The site on the bacterial sulfoxide reductase catalytic subunit YedY poses a problem of mixed chemistry. It is built largely from loops, with aliphatic and aromatic side chains lying among charged ones, so a binder has to cover nonpolar surface while compensating the polar groups it strips of water. The binder here is a 118-residue nanobody.

Target sequence: MERLPPGQILTQRFPILTYGEEPEVSREAWRFALSGLVARPLTLTYEELLALPQVELTRDFHCVTRWSRLDVAWKGVRVRDLLERARPKEEAVAALVRSYGGYTTNLLLEDLLREDVILAHTLFGQPLPRERGGPVRLLVPHLYAWKSAKWVREIELLDHLELGFWERLGYHWRGDPWKEERFQEGPIPAASLRFRSRKEGP

Starting nanobody: QVQLQESGGGLVQAGGSLRLSCTTSGFTSIGDIMSWFRQAPGEEREFVGRITSFNGATRYADSVKGRFTISRDNAKNTFYLQMNSLKTEDTAVYYCAAKNLFERGAYWGQGTQVTVSS

Structure prediction before any mutation:
């Protein structure tokens, strides 16, 4: 019976929230890599993505800014199927997701392995629009929407959790709507701060 | 300083059961992710299963699903591997490992031998 996570308001709209300029990536130019702690790194073109087994699913969409849209219809490829092909190494526990345009977010490997996490290319029966992350976005429907990275280009498996863009700015490292995990309480982990400093270079 | 100590290994007949224990110290609690691995002679180390502390989620290798169960006792800083319906293929040195999510690497125990005879 409980369809809305704590603190969410039902909406029939599907608001678009974008920070900065939206990248423009054509279907022909789109590439995806599954990399890092995998025995068999893989890359996909858009055509290769479409040639893989497809799933259609309807899931609710929960934004950290307190709105939820129910019954959103998607089509795409299960990330767990890609992970099975890539064979994660034993030490892999997390991932850093990278988008065209420089956006990042982190996820646990266990979250990526859920059956309803997909690389989505179709929304409500139509090609995914650019402003909603087209040609392909990550969909992680059980977590807040910022984890569903738009314009996805890479999932890198890691033996630790390295924080992404919003998480480094104080958003919760996991973002479970049912636990109302909106913001990180307490200090940002020192290891994540150290990695961020080293990567900022000139 | 984190230390892990496995116990409970030994010789068991095929079809039998064993329970391995891993006691941790140097944490105020069990680490973020607690895992079991195994290694047979001449083979690569193989993942067996793990438990995630913050949500209790478990994951098992296909070769042991339905036969092995991981559990924990936070009061004793101990986690367990219950191994049922053992097969000769389960013969290996079993290692426990503990990992904190925001640190590279993991802490390893020294291993305990499990030998399954036919």
């Amino acid at each position: 019976m409980e369809r809305l996570p704590p603190g969410q308001i039902l909406t029939q709209r599907f608001p678009i929230l974008t920070y900065g300029e939206e990248p423009e990536v054509s279907r022909e130019a789109w590439r995806f890599a599954l990399s890092g702690l995998v025995a068999r790194p893989l890359t996909l073109t858009y055509e290769e993505l479409l040639a893989l087994p497809q799933v259609e699913l309807t899931r609710d969409f929960h934004c950290v800014t307190r709105w939820s849209r129910l019954d959103v219809a998607w089509k795409g490829v299960r990330v767990r199927d890609l992970l099975e092909r890539a064979r994660p190494k034993e030490e892999a526990v997390a991932a850093l997701v990278r988008s065209y345009g420089g956006y990042t977010t982190n996820l646990l490997l266990e979250d990526l392995l859920r059956e309803d996490v997909i690389l989505a290319h179709t929304l409500f029966g139509q090609p995914l629009p650019r402003e909603r992350g087209g040609p392909v976005r990550l969909l992680v429907p059980h977590l807040y929407a910022w984890k569903s990275a738009k314009w996805v280009r890479e999932i890198e498996l890691l033996d630790h959790l390295e924080l992404g863009f919003w998480e480094r700015l104080g958003y919760h490292w996991r973002g479970d709507p049912w636990k109302e995990e909106r913001f990180q309480e307490g200090p940002i982990p020192a290891a994540s701060l150290r990695f961020r400093s080293r990567k900022e270079g000139p | 300083q984190v230390q892990l100590q496995e116990s409970g290994g030994g010789l068991v007949q095929a079809g039998g059961s064993l329970r391995l224990s891993c006691t941790t110290s140097g944490f105020t609690s069990i680490g973020d992710i607690m895992s079991w691995f195994r290694q047979a002679p001449g083979e690569e180390r193989e993942f067996v299963g793990r438990i995630t502390s913050f949500n209790g989620a478990t994951r098992y290798a296909d070769s042991v699903k339905g036969r092995f169960t991981i559990s924990r006792d936070n009061a004793k800083n101990t986690f367990y591997l219950q191994m049922n319906s053992l097969k000769t293929e389960d013969t290996a040195v079993y290692y426990c490992a503990a990992k904190n999510l925001f640190e590279r690497g993991a802490y390893w125990g020294q291993g305990t031998q499990v030998t399954v005879s036919s």

All structures and binding effects below are predicted by computation, and none is measured. Residues are numbered sequentially along each chain, without an antibody numbering scheme. Every substitution is made in the binder, on the best design so far, called the template.

The first variant is F54D/G105Y. Binder Phe54, in CDR2, rests against target Leu108, Trp173 and Arg174, and the backbone of Gly105, in CDR3, hydrogen-bonds to target Asp159. Grafting the pair onto the template greatly loosens its predicted grip, and no reliable pose emerges. A carboxylate beside nonpolar side chains may be costly, as may a ring in place of glycine, but the effects cannot be separated.

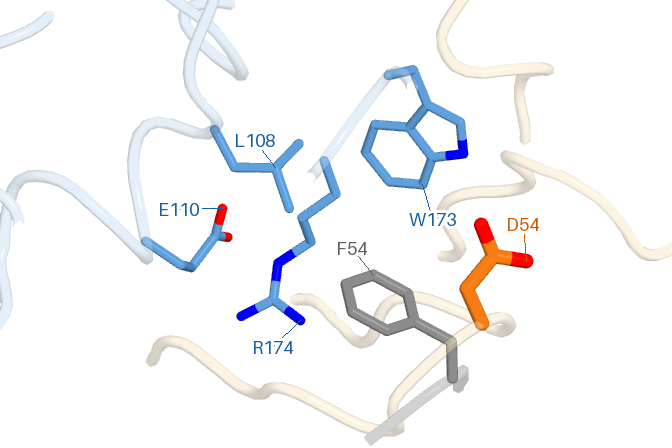
F54D near target Leu108, Trp173 and Arg174, with the old side chain gray, the new one orange and target residues blue. The close-ups each come from a single predicted structure, whose polar contacts are dashed; the discussion ignores those that don't recur across predictions.

In I33V/F54R/K99V, Phe54 changes along with CDR1 Ile33, which touches target Val93, and CDR3 Lys99, which lies against target Val93 and Asp159 and bonds to the latter's backbone. The change seems to hurt predicted binding badly. The nanobody cannot be placed with confidence, though losing the lysine's hydrogen bond is one plausible cause.

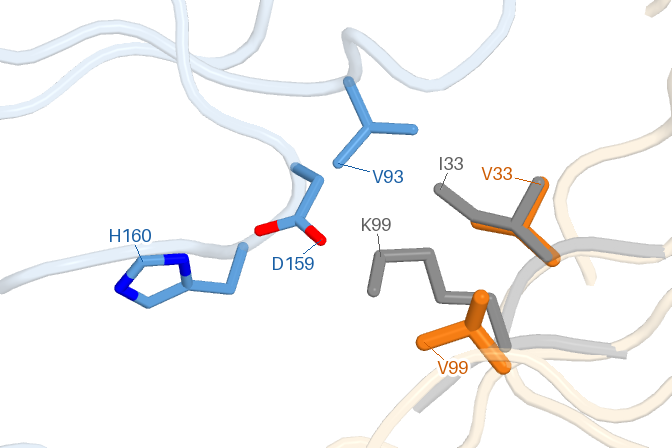
K99V and I33V laid onto the template's pose, near target Val93, Asp159 and His160.

T52N/L101M alters CDR2 Thr52, hydrogen-bonded to target Glu110, and CDR3 Leu101, which contacts target Leu108, Leu161 and Trp173 and pairs backbone to backbone with Leu161. Computationally, this variant binds far less favorably than the template. Its pose is too uncertain to show which substitution is responsible.

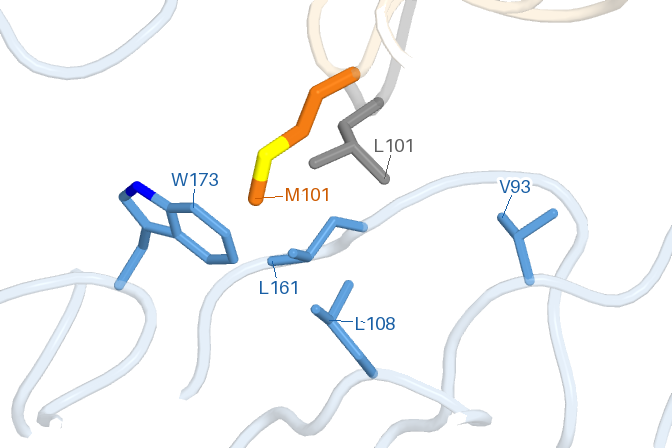
L101M laid onto the template's pose, among target Val93, Leu108, Leu161 and Trp173.

N55S shortens a CDR2 side chain that also hydrogen-bonds to target Glu110. The predicted outcome for engagement is an improvement, and the variant becomes the template. Ser55 keeps the bond, binder framework Phe47 gains contact with target Glu90, and binder Phe54 leaves target Arg174. The shorter donor may reach the carboxylate while letting the nanobody settle more comfortably.

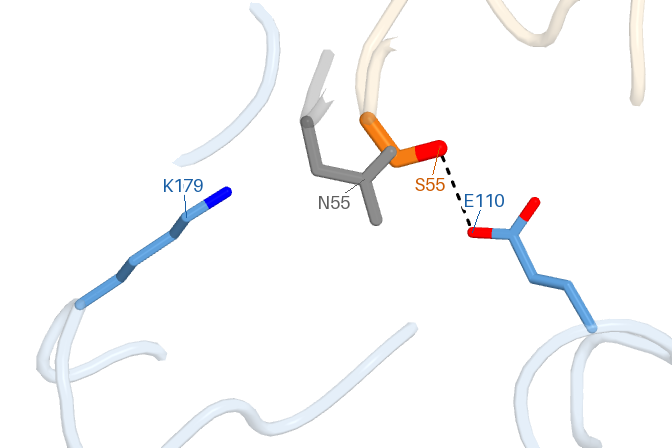
N55S beside target Glu110 and Lys179.

Under evaluation next is R50H, at a CDR2 arginine that hydrogen-bonds to the backbone of target Glu90 and Ala92. The result is modelled as a much looser binder. His50 finds no lasting partner, binder Thr52 loses its bond to target Glu110, and binder Lys99 parts from target Val93. Histidine is probably too short to reach the backbone carbonyls.

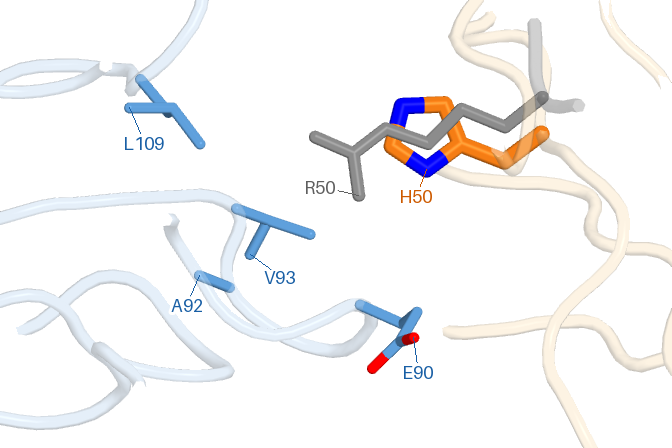
R50H near target Glu90, Ala92 and Val93.

G31L adds a side chain at a CDR1 position with no stable target contact. Placing it on the template weakens the predicted hold. Leu31 makes no stable contact either, and binder Lys99 stops packing against target Val93 and Asp159. The effect looks indirect, perhaps through a loop shape that prefers glycine.

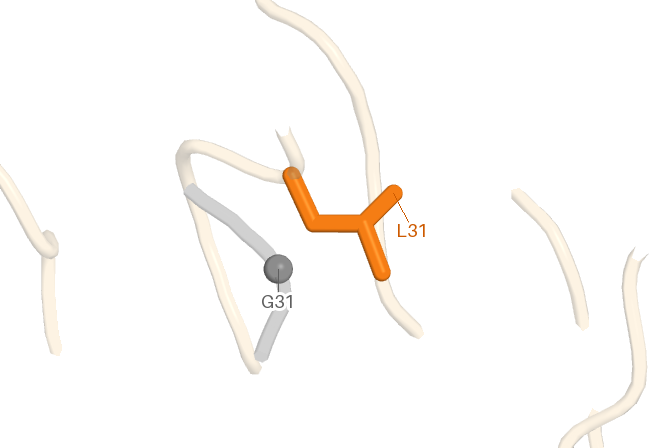
G31L, with no target residue close enough to draw.

I33V/K99R/L101I makes conservative changes at Ile33, against target Val93; Lys99, against target Val93 and Asp159; and Leu101, against target Leu108, Leu161 and Trp173. The combination appears to hurt computed binding. In a shifted pose, Val33 still touches Val93, Arg99 retains only the bond to Asp159, and Ile101 meets Val93 and Leu161, keeping the backbone pairing. Binder Gly105 loses its hydrogen bond. Reduced packing may contribute, but no single substitution can be blamed.

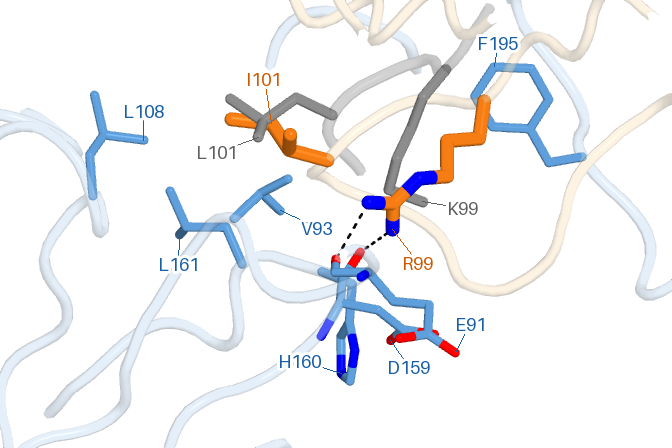
L101I and K99R among target Val93, Leu108, Asp159 and Leu161.

S55I/F102Y/E103I spans CDR2 and CDR3. Ser55 bonds to target Glu110, Phe102 nestles among target Leu161, Leu163, Trp173 and Pro189, and Glu103 only grazes target Asp159 and His160. In the calculation, the variant binds less favorably than the template. Ile55 now touches target Arg174, Ile103 touches target Phe195, and Tyr102 keeps only Leu161 and Pro189. Target Glu110 gains a salt bridge with binder Arg59 but loses its bonds to binder positions 52 and 55, so the new contacts apparently fail to repay the losses.

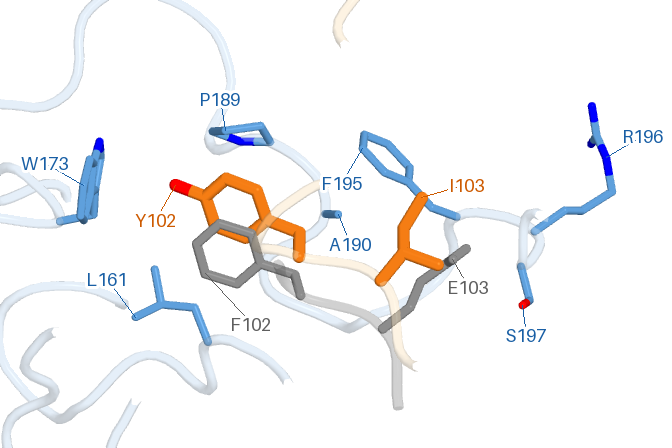
F102Y and E103I near target Leu161, Trp173, Pro189 and Phe195.

M34Y/L101I changes CDR1 Met34, which has no persistent target contact, and Leu101, on target Leu108, Leu161 and Trp173. Predicted engagement is essentially unchanged, so the template stays. The pose shifts, Tyr34 stays out of contact, and Ile101 trades Trp173 for target Val93, while binder Lys99 loses its packing on target Asp159. The hydrophobic exchange may be roughly even.

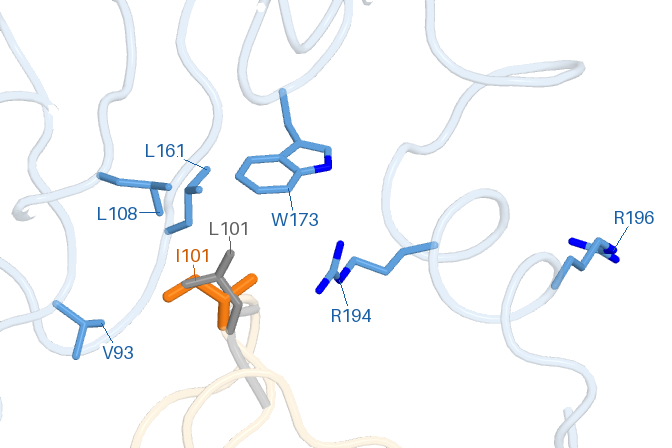
L101I among target Val93, Leu108, Leu161 and Trp173.

The variant D32L/S53Y/N100T alters a residue in each CDR, none in sustained contact with the target. It is predicted to bind far more loosely than the template and yields no dependable pose. Contacts do not explain the loss, although these residues may help shape the loops.

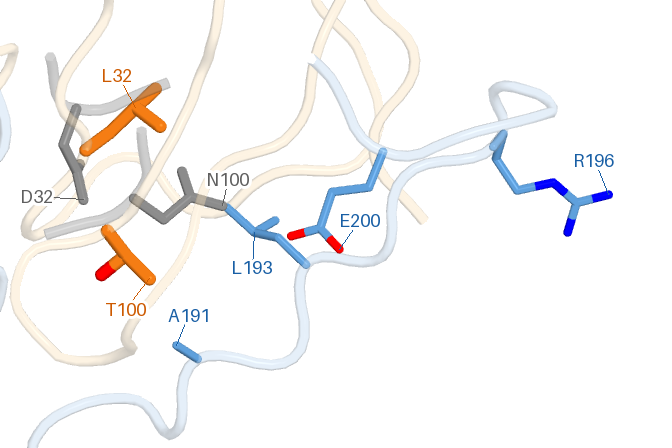
N100T and D32L with target Ala191, Leu193, Arg196 and Glu200.

I30S/L101I/A106Y replaces Leu101, on the same nonpolar patch, together with CDR1 Ile30 and CDR3 Ala106, which lack steady partners. Grafting these onto the template improves its predicted grip, and all three are carried forward with N55S. Ser30 and Tyr106 remain without partners, while Ile101 contacts target Val93, Leu108 and Leu161 and keeps its backbone pairing.

The pose shifts, so that binder Arg50 reaches target Val93 and CDR2 Arg59 bonds to the backbone of target Pro88 and Lys89. Binder Lys99 gives up its packing and binder Gly105 its hydrogen bond. The new seating may explain the gain, which cannot be assigned to any one substitution.

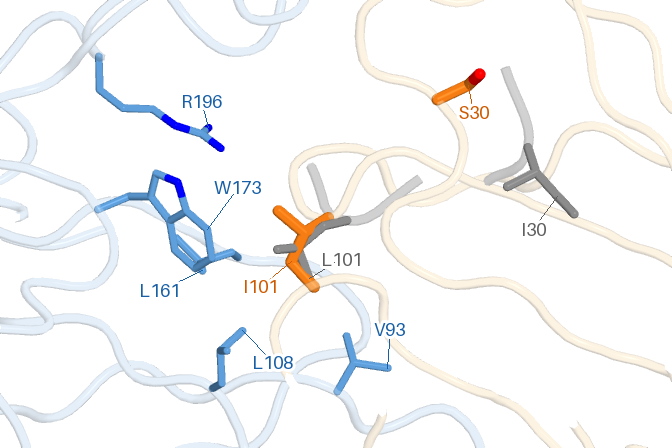
L101I and I30S with target Val93, Leu108, Leu161 and Trp173.

M34Y/F54V changes the noncontacting Met34 and Phe54, whose ring lies on target Leu108 and Trp173. The change seems to help predicted binding, and both substitutions enter the template. Val54 touches target Leu108 and Arg174, the backbone of binder Ser55 gains a bond to target Glu110, and Tyr34 makes no lasting contact. A smaller nonpolar residue may let CDR2 approach more closely, though Tyr34 could contribute indirectly.

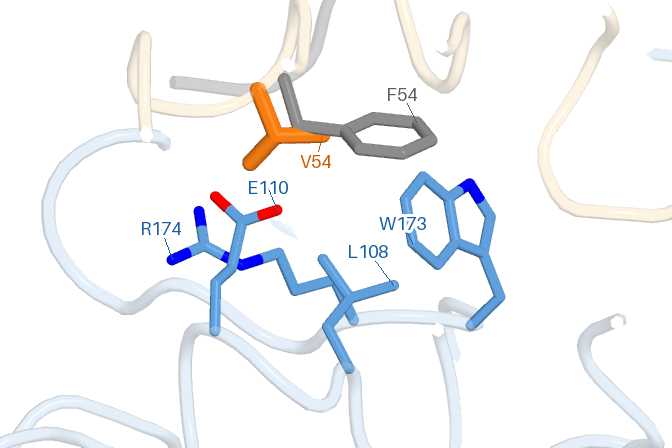
F54V among target Leu108, Glu110, Trp173 and Arg174.

R104T removes a CDR3 arginine that forms a salt bridge with target Asp159 and leans on target His160. Computationally, the variant compares unfavorably with the template. Thr104 keeps His160 but loses the salt bridge, the likely cost. Elsewhere, binder Val54 gains target Trp173 and binder Phe102 loses target Ser192.

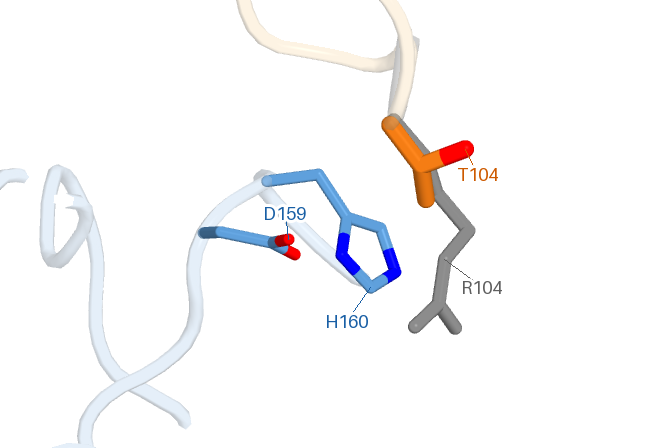
R104T near target Asp159 and His160, with the old binder laid onto the new pose.

K99N replaces the lysine bonded to the backbone of target Asp159. The outcome for modelled engagement is a large loss. Asn99 merely brushes target Phe195, and the backbone bond from binder Ser55 to target Glu110 disappears. Asparagine can donate a hydrogen bond but probably lacks the reach needed here.

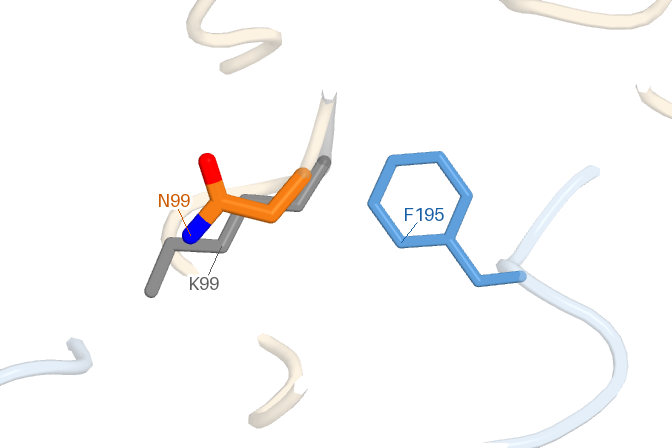
K99N near target Phe195, with the old binder laid onto the new pose.

R104D reverses the charge of the arginine that meets target Asp159 and His160. The resulting nanobody is expected to bind much more loosely than the template. Asp104 retains His160 and forms a salt bridge with target Arg194, while binder Ser55 loses its backbone bond. Repulsion from target Asp159 could explain why aspartate fares worse than neutral threonine despite the new pairing.

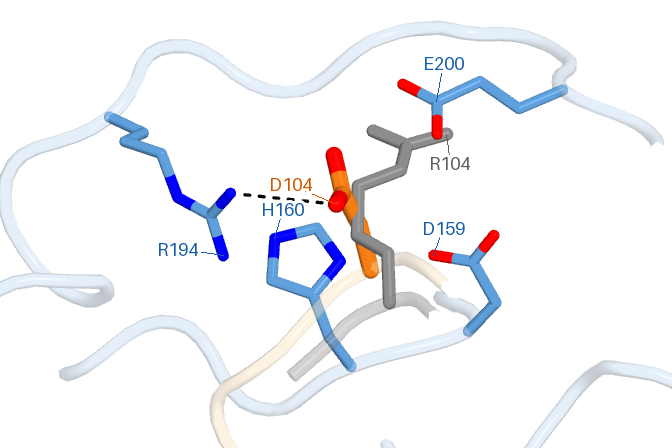
R104D among target Asp159, His160 and Arg194.

F102L/R104Y replaces the same arginine along with Phe102, which now contacts target Leu161, Trp173, Pro189 and Ser192. Adding the pair to the template loosens its computed grip. Leu102 holds only Leu161 and Pro189, and Tyr104 lies against target His160 and Phe195 with no salt bridge. Either the thinner packing or the missing charge could account for the decline.

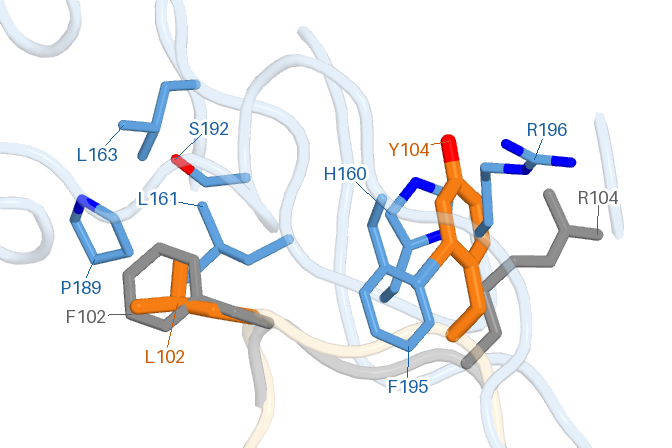
F102L and R104Y near target His160, Leu161, Pro189 and Phe195.

R59N/F102Y/E103D alters Arg59, bonded to the backbone of target Pro88 and Lys89; Phe102, in the same cluster; and Glu103, at the fringe of target Asp159 and His160. The change seems to hurt in the prediction. The pose shifts, Asn59 loses contact, and Asp103 remains peripheral. Tyr102 touches target Leu161, Leu163 and Trp173 but leaves Pro189 and Ser192. Lost backbone bonds and a displaced ring are both plausible causes.

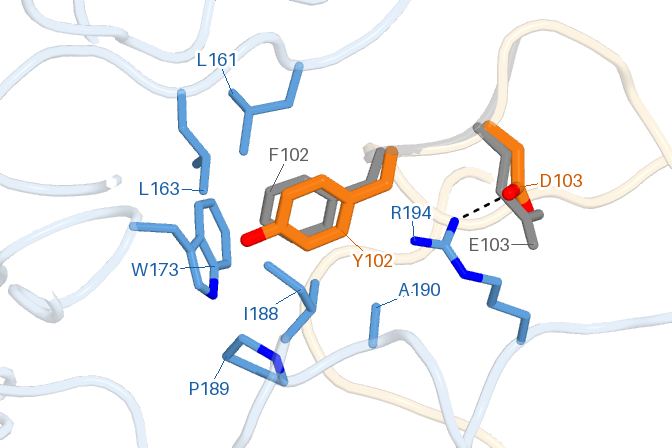
F102Y and E103D near target Leu161, Leu163, Trp173 and Pro189, with the old binder laid onto the new pose.

R50G removes the side chain that bonds to the backbone of target Glu90 and Ala92 and covers target Val93. Computationally, this variant binds far less favorably than the template. Gly50 has no steady contact. Binder Arg59 takes over bonds to Glu90 and Ala92 but releases target Pro88, which suggests that one arginine cannot do the work of both.

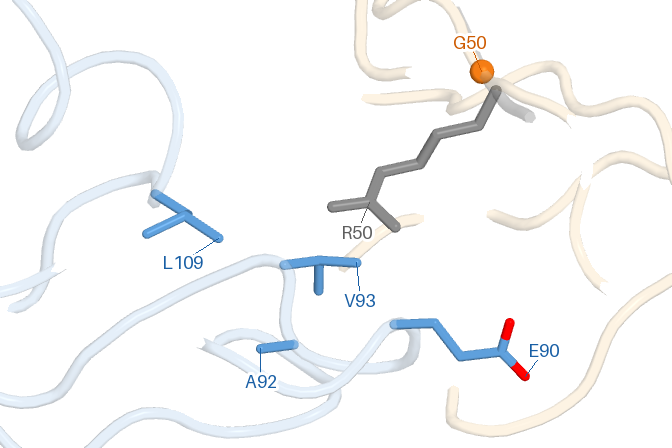
R50G near target Glu90, Ala92 and Val93.

The best design overall carries I30S/M34Y/F54V/N55S/L101I/A106Y. It is predicted to bind far better than the start, with a confidently modelled interface.

Final sequence: QVQLQESGGGLVQAGGSLRLSCTTSGFTSSGDIYSWFRQAPGEEREFVGRITSVSGATRYADSVKGRFTISRDNAKNTFYLQMNSLKTEDTAVYYCAAKNIFERGYYWGQGTQVTVSS

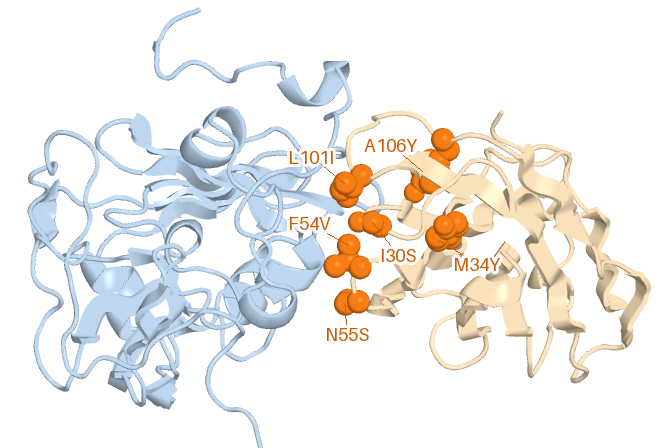
The final complex, with the target pale blue, the binder pale orange and side chains that differ from the start as orange spheres.

Against this site, the predictions favor long, basic side chains around a nonpolar center. Binder Arg50 and Arg59 bond to the target backbone from Pro88 to Ala92, while binder Lys99 and Arg104 engage the backbone and carboxylate of target Asp159, respectively. Small hydroxyl residues at binder positions 52 and 55 suit target Glu110. The center is best served by aliphatic residues at binder positions 33, 54 and 101 and phenylalanine at 102, together covering target Val93, Leu108, Leu161, Trp173 and Pro189, although the evidence for these comes from combined substitutions.

The predictions most clearly disfavor shortening binder Arg50 or Lys99 and reversing the charge at 104, with a smaller penalty for neutralizing it. Variants with a charge at binder position 54, or tyrosine or leucine at 102, also fare poorly, always in company with other changes. Loop positions that do not touch the target call for care too, since replacing binder Gly31 with leucine is enough to weaken predicted binding.